Q: The target is cystatin-B from Percidae, with this sequence: MATKLPKAPERPEFSMPGGQSKVMAATKEIQKICDQVKGQVEVKTKKKYVKFTAVNYTSQSTNPPKLRIKVHTGGEHYIHLMVSQTLRNGKEEIELLGQQENRTKDDILV

The starting minibinder is: QEYLKDFSRRYAEDIAYLFNGAIDYLELPEPDYKKFMNGVINYLKLFPQLKEILKEVKKYSSPKNKKKLIELFKKYRDEFIEYIKSQ

The two are predicted to dock like this:
């Protein structure tokens, strides 16, 4: 017998201040953000990444907005990045807030 | 995580993200505490399996309990992460 779970609505998207979105597929814009911070990540991890491909991400409705991005670095190796997006003088500025090494494909973005 | 038996993996992910975002937001200098906590409470209400979590969150929803509330959000986030990994 299949147990019918109660229907739960979609999480309120970005209507709640500080809310973290559902996971979304990486876009070209997300990849560009990863490329901007790649050098900083390499300094902090003391590694050079031949592959640095954004897979997916979440955003958090803070001020400034924060992104958590899963990055594939080759084989079964993933890292997670946390960055903030600030709009200054009409220009987007990206700040690397942190990184988590040794992630798996299926680790959630926290 | 006994209370999560048969709980939807997708909704478990959404709730883990809810708690994770809450931890970061409440550590900001001037969070909109009332609006934020109303949002958390209203979302958790939608899940009958989480009624004990909802009671605890409501108990500590006042700004004076910020430190305890963040501790609870970390605990619950980690419980949901563990549940998700076990699926």
């Amino acid at each position: 017998m299949a147990t019918k779970l109660p229907k739960a609505p979609e999480r309120p998207e970005f209507s709640m201040p500080g809310g973290q979105s559902k996971v979304m597929a990486a876009t070209k814009e997300i990849q560009k953000i990863c490329d901007q911070v790649k050098g900083q990540v390499e300094v902090k991890t003391k590694k050079k990444y031949v592959k640095f491909t954004a897979v997916n991400y979440t955003s958090q409705s803070t001020n400034p907005p924060k992104l958590r991005i899963k990055v594939h670095t080759g084989g079964e190796h993933y890292i997670h990045l946390m960055v903030s997006q600030t709009l200054r003088n009409g220009k987007e500025e990206i700040e690397l807030l942190g990184q988590q090494e040794n992630r798996t494909k299926d680790d959630i973005l926290v | 995580q006994e209370y999560l038996k048969d709980f939807s993996r997708r909704y478990a992910e959404d709730i883990a993200y809810l708690f994770n975002g809450a931890i970061d937001y409440l550590e900001l200098p001037e969070p909109d505490y009332k609006k934020f906590m109303n949002g958390v409470i209203n979302y958790l209400k939608l899940f009958p399996q989480l009624k004990e979590i909802l009671k605890e969150v409501k108990k500590y929803s006042s700004p004076k309990n910020k430190k305890k509330l963040i501790e609870l959000f970390k605990k619950y986030r980690d419980e949901f992460i563990e549940y998700i990994k076990s699926q």

All structures and binding effects here are predictions, and none is a measurement.

What does G21N/Y25W do in the binder's first helix?

A: The modelled interaction gets weaker, and the starting sequence remains the parent. Binder G21 makes a backbone hydrogen bond to target Q60, while Y25 rests on target P17 and G18. The mutant has no reliable placement. Both side chains grow, so crowding is plausible, but neither can be blamed alone.

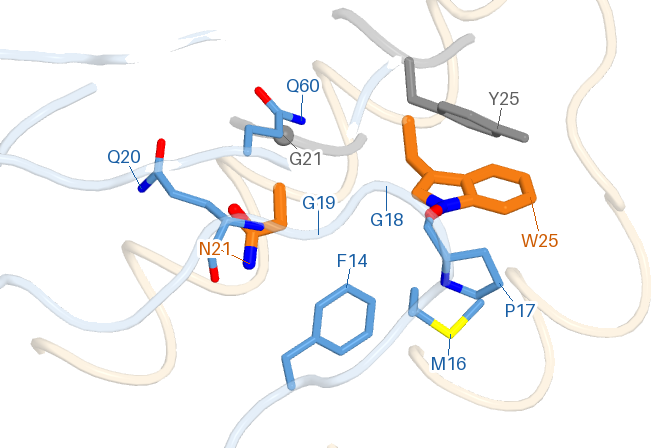
G21N/Y25W near target P17, G18 and Q60, with old side chains gray, new ones orange and target residues blue. Dashes in these pictures mark polar contacts in a single prediction; the discussion ignores those that don't recur across predictions.

Q: What about Y17L, in the same helix?

A: Predicted binding is about the same, so the parent stays. Tyrosine touches target Q20, V23, T58 and I108 to V110, and hydrogen-bonds to the L109 backbone. Leucine keeps only Q20, and binder V40 leaves target M16. The contacts don't explain why this costs so little.

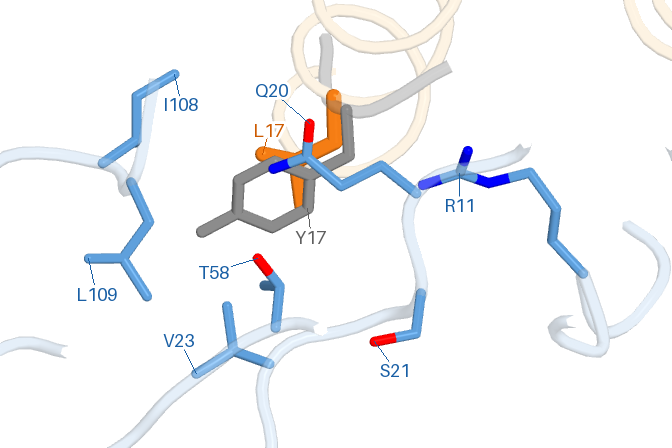
Y17L beside target Q20, V23 and I108.

Q: And Y43I, in the second helix?

A: The modelled interaction holds level, and the mutation is not kept. The side chain trades target P12 for M16, while binder E13 gains target I108. One nonpolar contact seems to substitute for another.

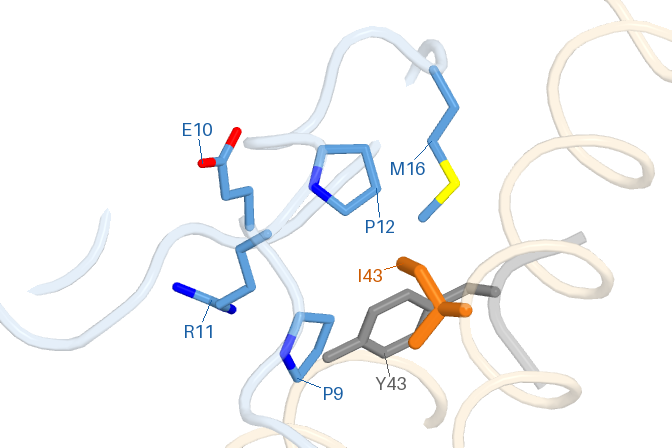
Y43I with target P12 and M16.

Q: How does G21I/R77H fare?

A: It weakens the modelled interaction and is dropped. No dependable pose emerges. Binder R77, in the fourth helix, has no steady target contact, so I suspect the branched isoleucine where glycine approaches target Q60, though the pair doesn't isolate it.

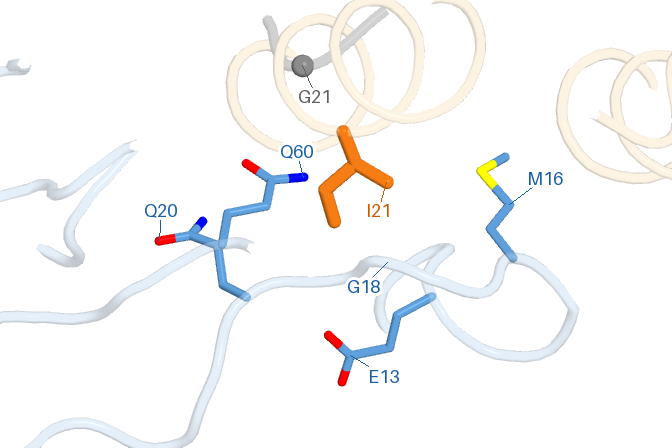
G21I near target Q20 and Q60.

Q: What if Y43I comes with R10Y?

A: The modelled interaction gets stronger, making this the parent sequence. Binder R10, in the first helix, sits near the positive target K22. Tyrosine removes that like-charge pairing without making a steady contact. I43 packs against target F14 and M16, while binder L46 loses target P9. Since Y43I alone is neutral, relief of repulsion may help, by itself or together with the new packing.

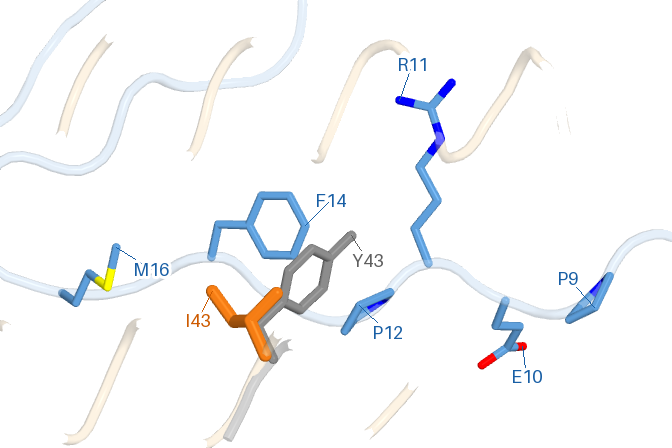
Y43I with target P12, F14 and M16.

Q: What does Y25F do in the first helix?

A: Predicted binding weakens, so tyrosine stays. Phenylalanine still lies against target P17 and G18, but binder K35 loses P17. The missing hydroxyl may matter for positioning, although no hydrogen bond points to it.

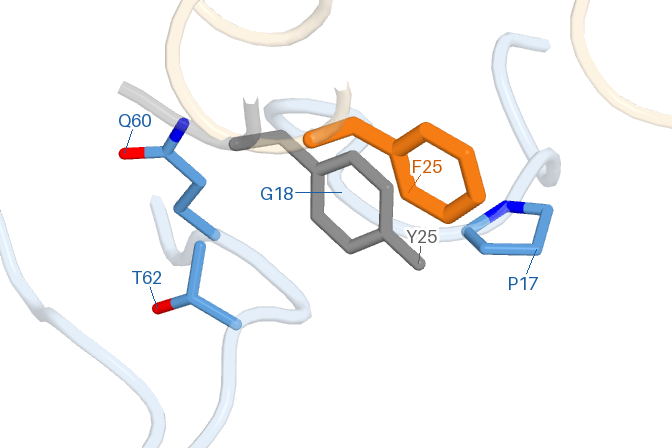
Y25F beside target P17 and G18.

Q: And Y17L on the current parent?

A: Here the modelled interaction strengthens, and L17 is carried forward. Leucine keeps target Q20 and I108, giving up V23, V110 and both the packing and hydrogen bond at L109. Those losses don't explain a gain, but the earlier neutral result suggests that the effect depends on the surrounding sequence.

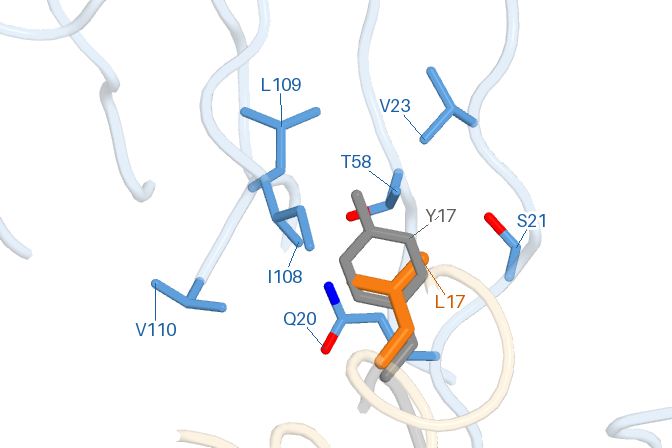
Y17L among target Q20, V23 and I108.

Q: What about the neighbouring mutation, L18F?

A: The modelled interaction becomes much weaker, and the parent is unchanged. Leucine only grazes target M16, whereas phenylalanine packs against it, as binder V40 now does. Binder F36 loses target G18. These shifts don't account for so large a drop.

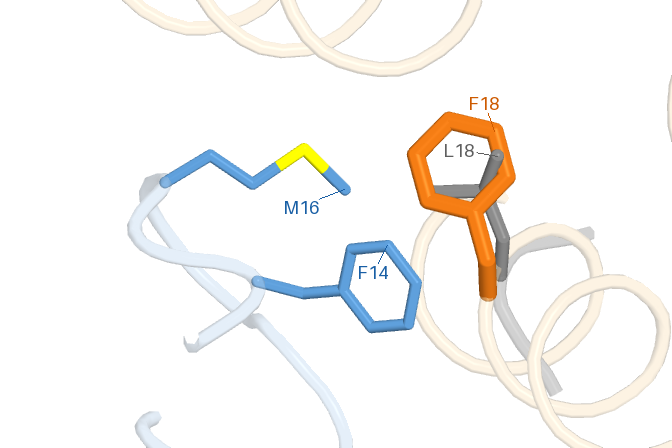
L18F with target F14 and M16.

Q: What happens with E13R/F47S?

A: Predicted binding falls sharply, and both are discarded. Binder E13, in the first helix, touches target I108, while F47, in a loop, has no steady contact in this parent. The mutant's position is uncertain. Either reversing a charge or losing a ring that may support the fold could be responsible.

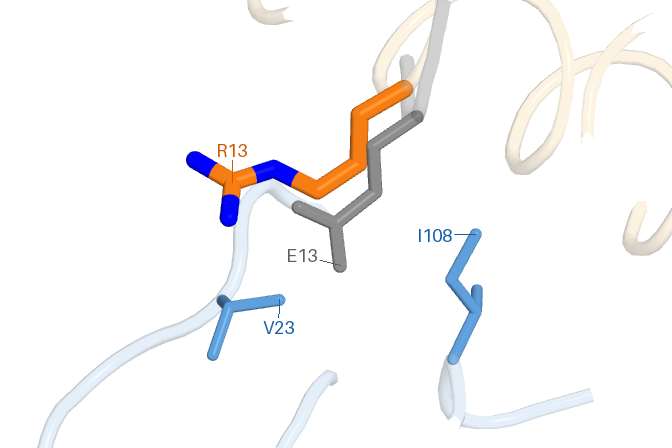
E13R near target V23 and I108.

Q: And L17T?

A: This gives a far weaker modelled interaction, so leucine stays. It packs against target Q20 and I108, whereas the threonine mutant finds no convincing pose. Threonine is probably too short and polar for a site that accepts leucine or tyrosine.

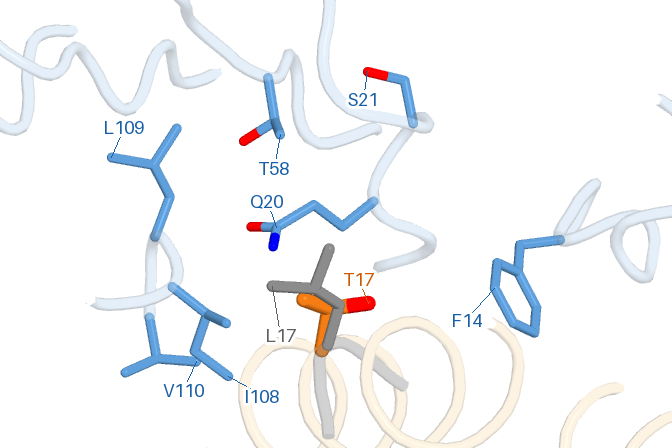
L17T near target Q20 and I108.

Q: How about D24W, further along that helix?

A: The modelled interaction weakens greatly, and the parent stands. Binder D24 forms a salt bridge with target R68, and with tryptophan the complex cannot be placed reliably. Losing the negative charge, adding bulk or both could explain it.

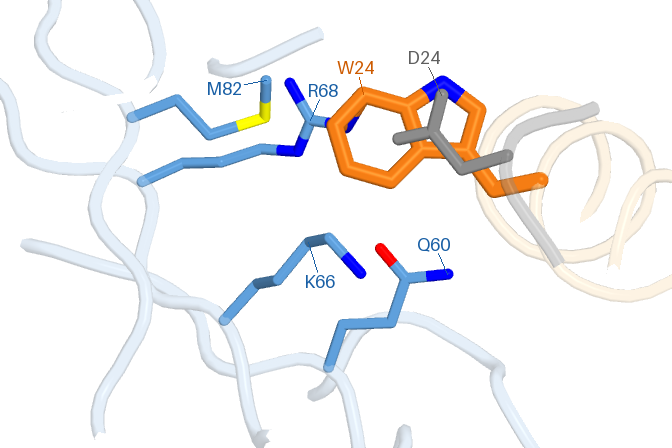
D24W near target K66 and R68.

Q: What does Y33F do in the second helix?

A: It makes the modelled interaction weaker and is set aside. Neither ring contacts the target steadily. Binder Y11 gains target R11 and binder F36 gains target P17, so the contacts leave the decline unexplained.

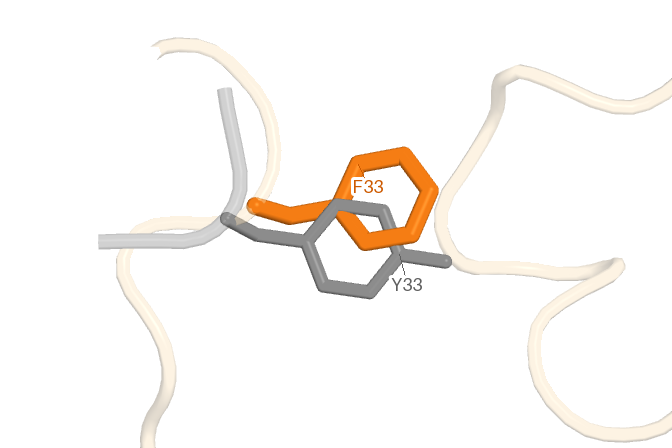
Y33F, with no target residue close enough to draw.

Q: And L18F together with L69I?

A: The pair strengthens the modelled interaction and enters the parent sequence. Where leucine skims target M16, F18 packs against both F14 and M16. Binder Y11 and I15 also gain target F14, and L17 gains target K22, while contacts with target P9, R11 and P17 are lost. Position 69, in the fourth helix, has no steady target contact either way. Because L18F alone is strongly unfavorable, I69 may adjust the core to accommodate the ring, but L69I alone is untested.

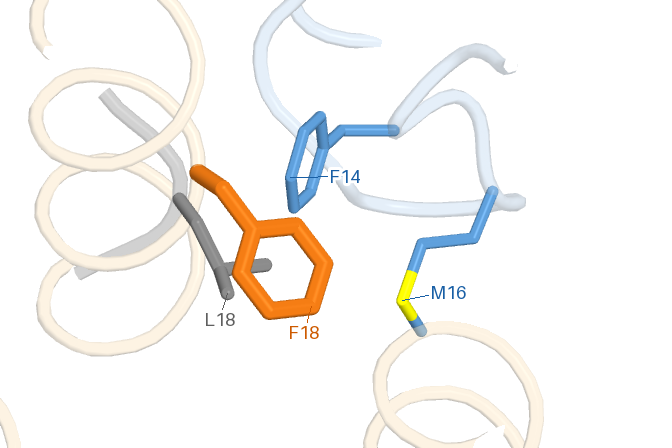
L18F beside target F14 and M16.

Q: What comes of G21H?

A: A much weaker interaction is predicted, so glycine remains. Its backbone hydrogen-bonds to target Q20 and Q60, while the histidine mutant has no trustworthy pose. As with the asparagine and isoleucine variants, a side chain may obstruct this close approach.

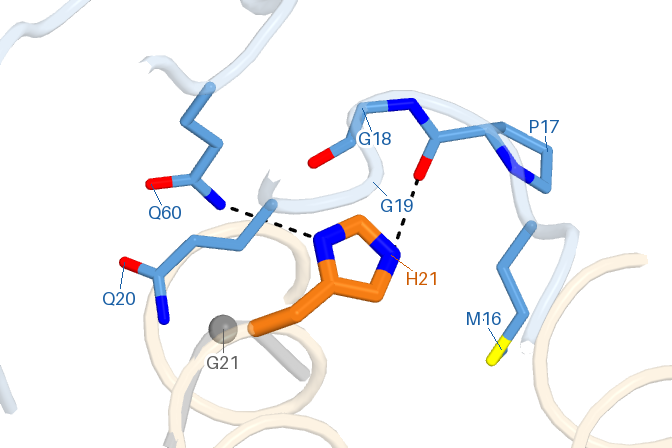
G21H near target Q20 and Q60.

Q: And S8M, early in the first helix?

A: The modelled interaction grows stronger, and M8 joins the parent. Neither residue touches the target steadily, and binder D14 loses target F14, so contacts offer no explanation. Methionine favors helices more than serine does, which might help indirectly.

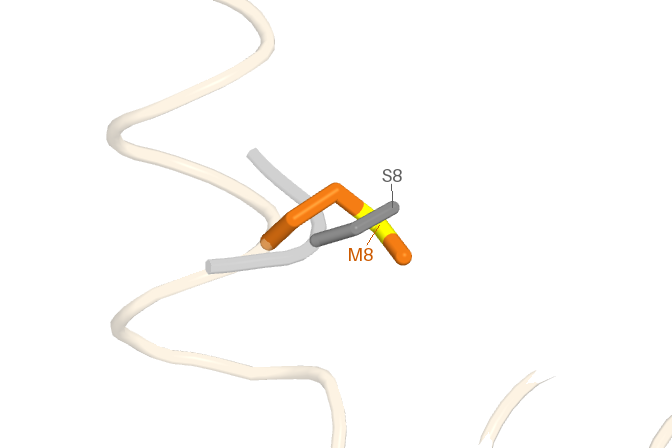
S8M, with no target residue within drawing range.

Q: How does L17Q/L46E turn out?

A: Modelled binding is far weaker, and neither is kept. Binder L17 lies against target Q20, K22, T58 and I108, and L46, in the second helix, against target P12. The mutant cannot be positioned with confidence. Both mutations make a nonpolar contact polar, and either could do the damage.

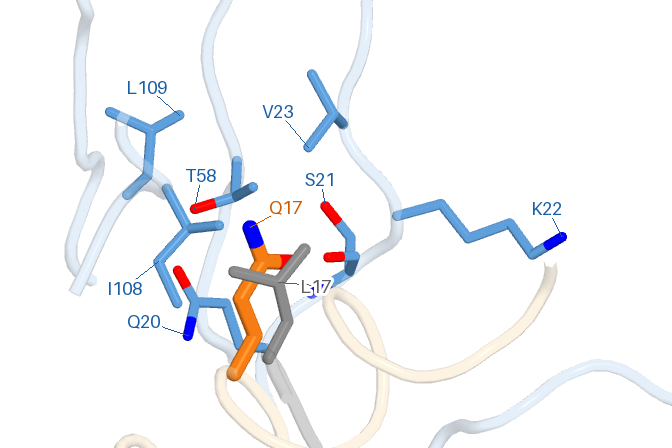
L17Q near target Q20, K22, T58 and I108.

Q: What about F47W, in the loop?

A: The modelled interaction gets much weaker, leaving the parent as it is. F47 now packs against target P12 and F14, whereas tryptophan touches P9 instead. Binder Y11 loses target F14 and its hydrogen bond to the P12 backbone, and binder Y10 loses target R11. The larger ring seems to rearrange this region, and a new salt bridge from binder D14 to target R11 doesn't compensate.

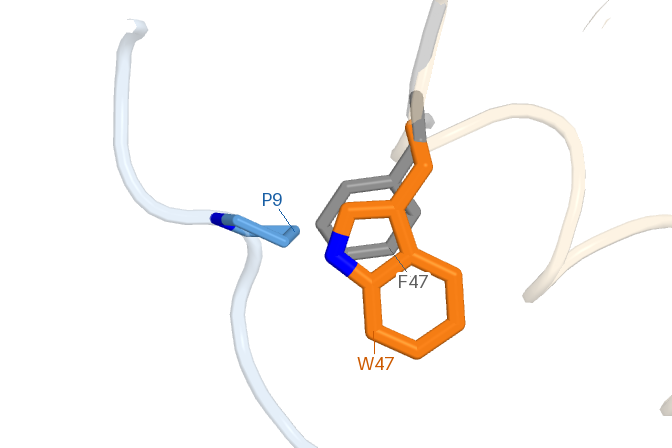
F47W near target P9, with the old binder laid onto the new pose.

Q: And F47E/L50Q, both in that loop?

A: Predicted binding drops steeply, so both are rejected. E47 still touches target P12 and F14, but Q50 loses leucine's contact with F14. Binder Y11 loses its hydrogen bond to target P12 and L46 its packing there, although binder F7 gains target P9 and R11. Polar groups probably suit this nonpolar patch poorly, but the two effects can't be separated.

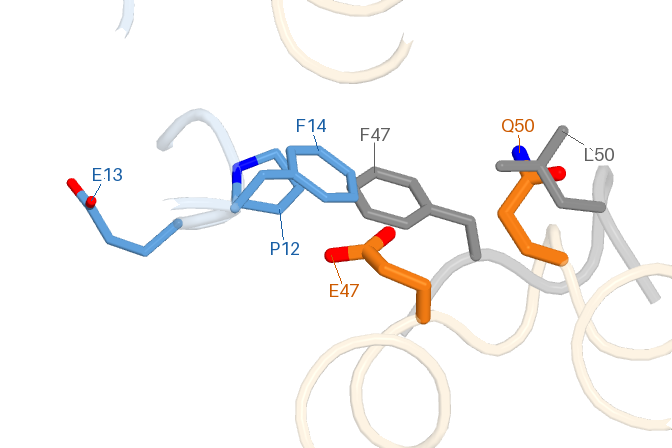
F47E/L50Q beside target P12 and F14.

Q: What does N20K do in the first helix?

A: It leaves the modelled interaction far weaker and is not adopted. Binder N20 hydrogen-bonds to target Q20 and touches V110, while the lysine mutant has no reliable pose. Lysine may be too long for that bond, and its charge may be repelled by nearby target R68.

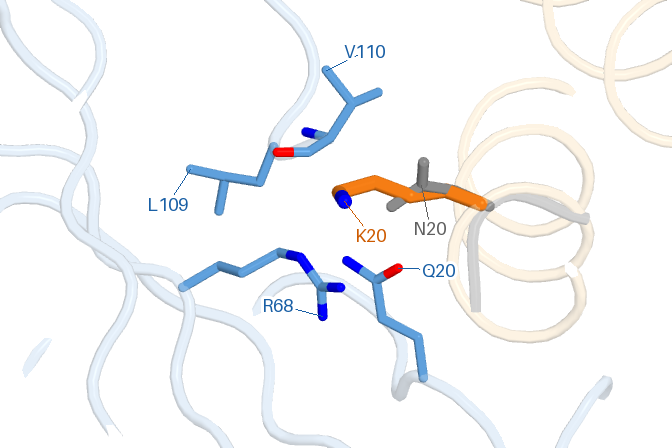
N20K near target Q20, R68 and V110, with the variant laid onto the earlier design's pose.

Q: Which design is best overall?

A: The one carrying S8M/R10Y/Y17L/L18F/Y43I/L69I, which has a confidently modelled interface and is predicted to bind far more strongly than the start: QEYLKDFMRYYAEDIALFFNGAIDYLELPEPDYKKFMNGVINILKLFPQLKEILKEVKKYSSPKNKKKIIELFKKYRDEFIEYIKSQ

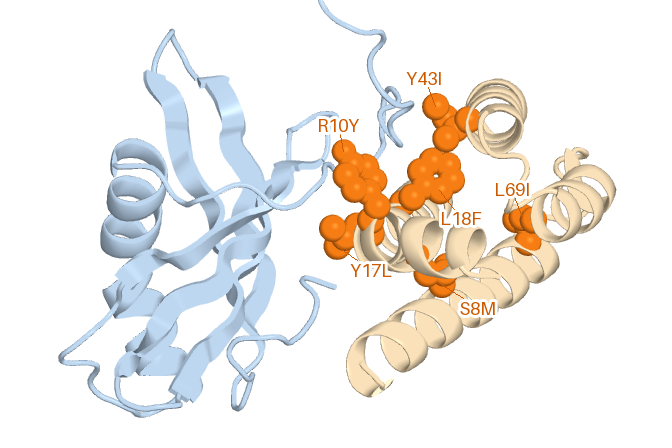
The final complex, with the target pale blue, the binder pale orange and side chains that differ from the start as orange spheres.

Q: What does this target want from a binder?

A: The predictions favor nonpolar cover for target P12, F14 and M16, supplied by binder Y11, I15, F18, F36, V40, I43, L46, F47 and L50. Fit matters as well as bulk: position 47 prefers phenylalanine to tryptophan, and F18 is favored only alongside I69. Target I108 is met by binder E13, I81, I84 and L17, where leucine does better than threonine.

On the polar side, the models favor glycine at binder position 21 against target Q20 and Q60, asparagine at 20 for its hydrogen bond to target Q20, and aspartate at 24 for salt bridges to target K66 and R68. They also prefer tyrosine to phenylalanine at 25 and 33, and methionine to serine at 8, for reasons the contacts don't reveal.

They suggest avoiding any side chain at 21, polar replacements on the nonpolar patches, and positive charge near target K22 or R68. Since Y17L and L18F fare differently in different company, each mutation is best judged in the sequence that will carry it.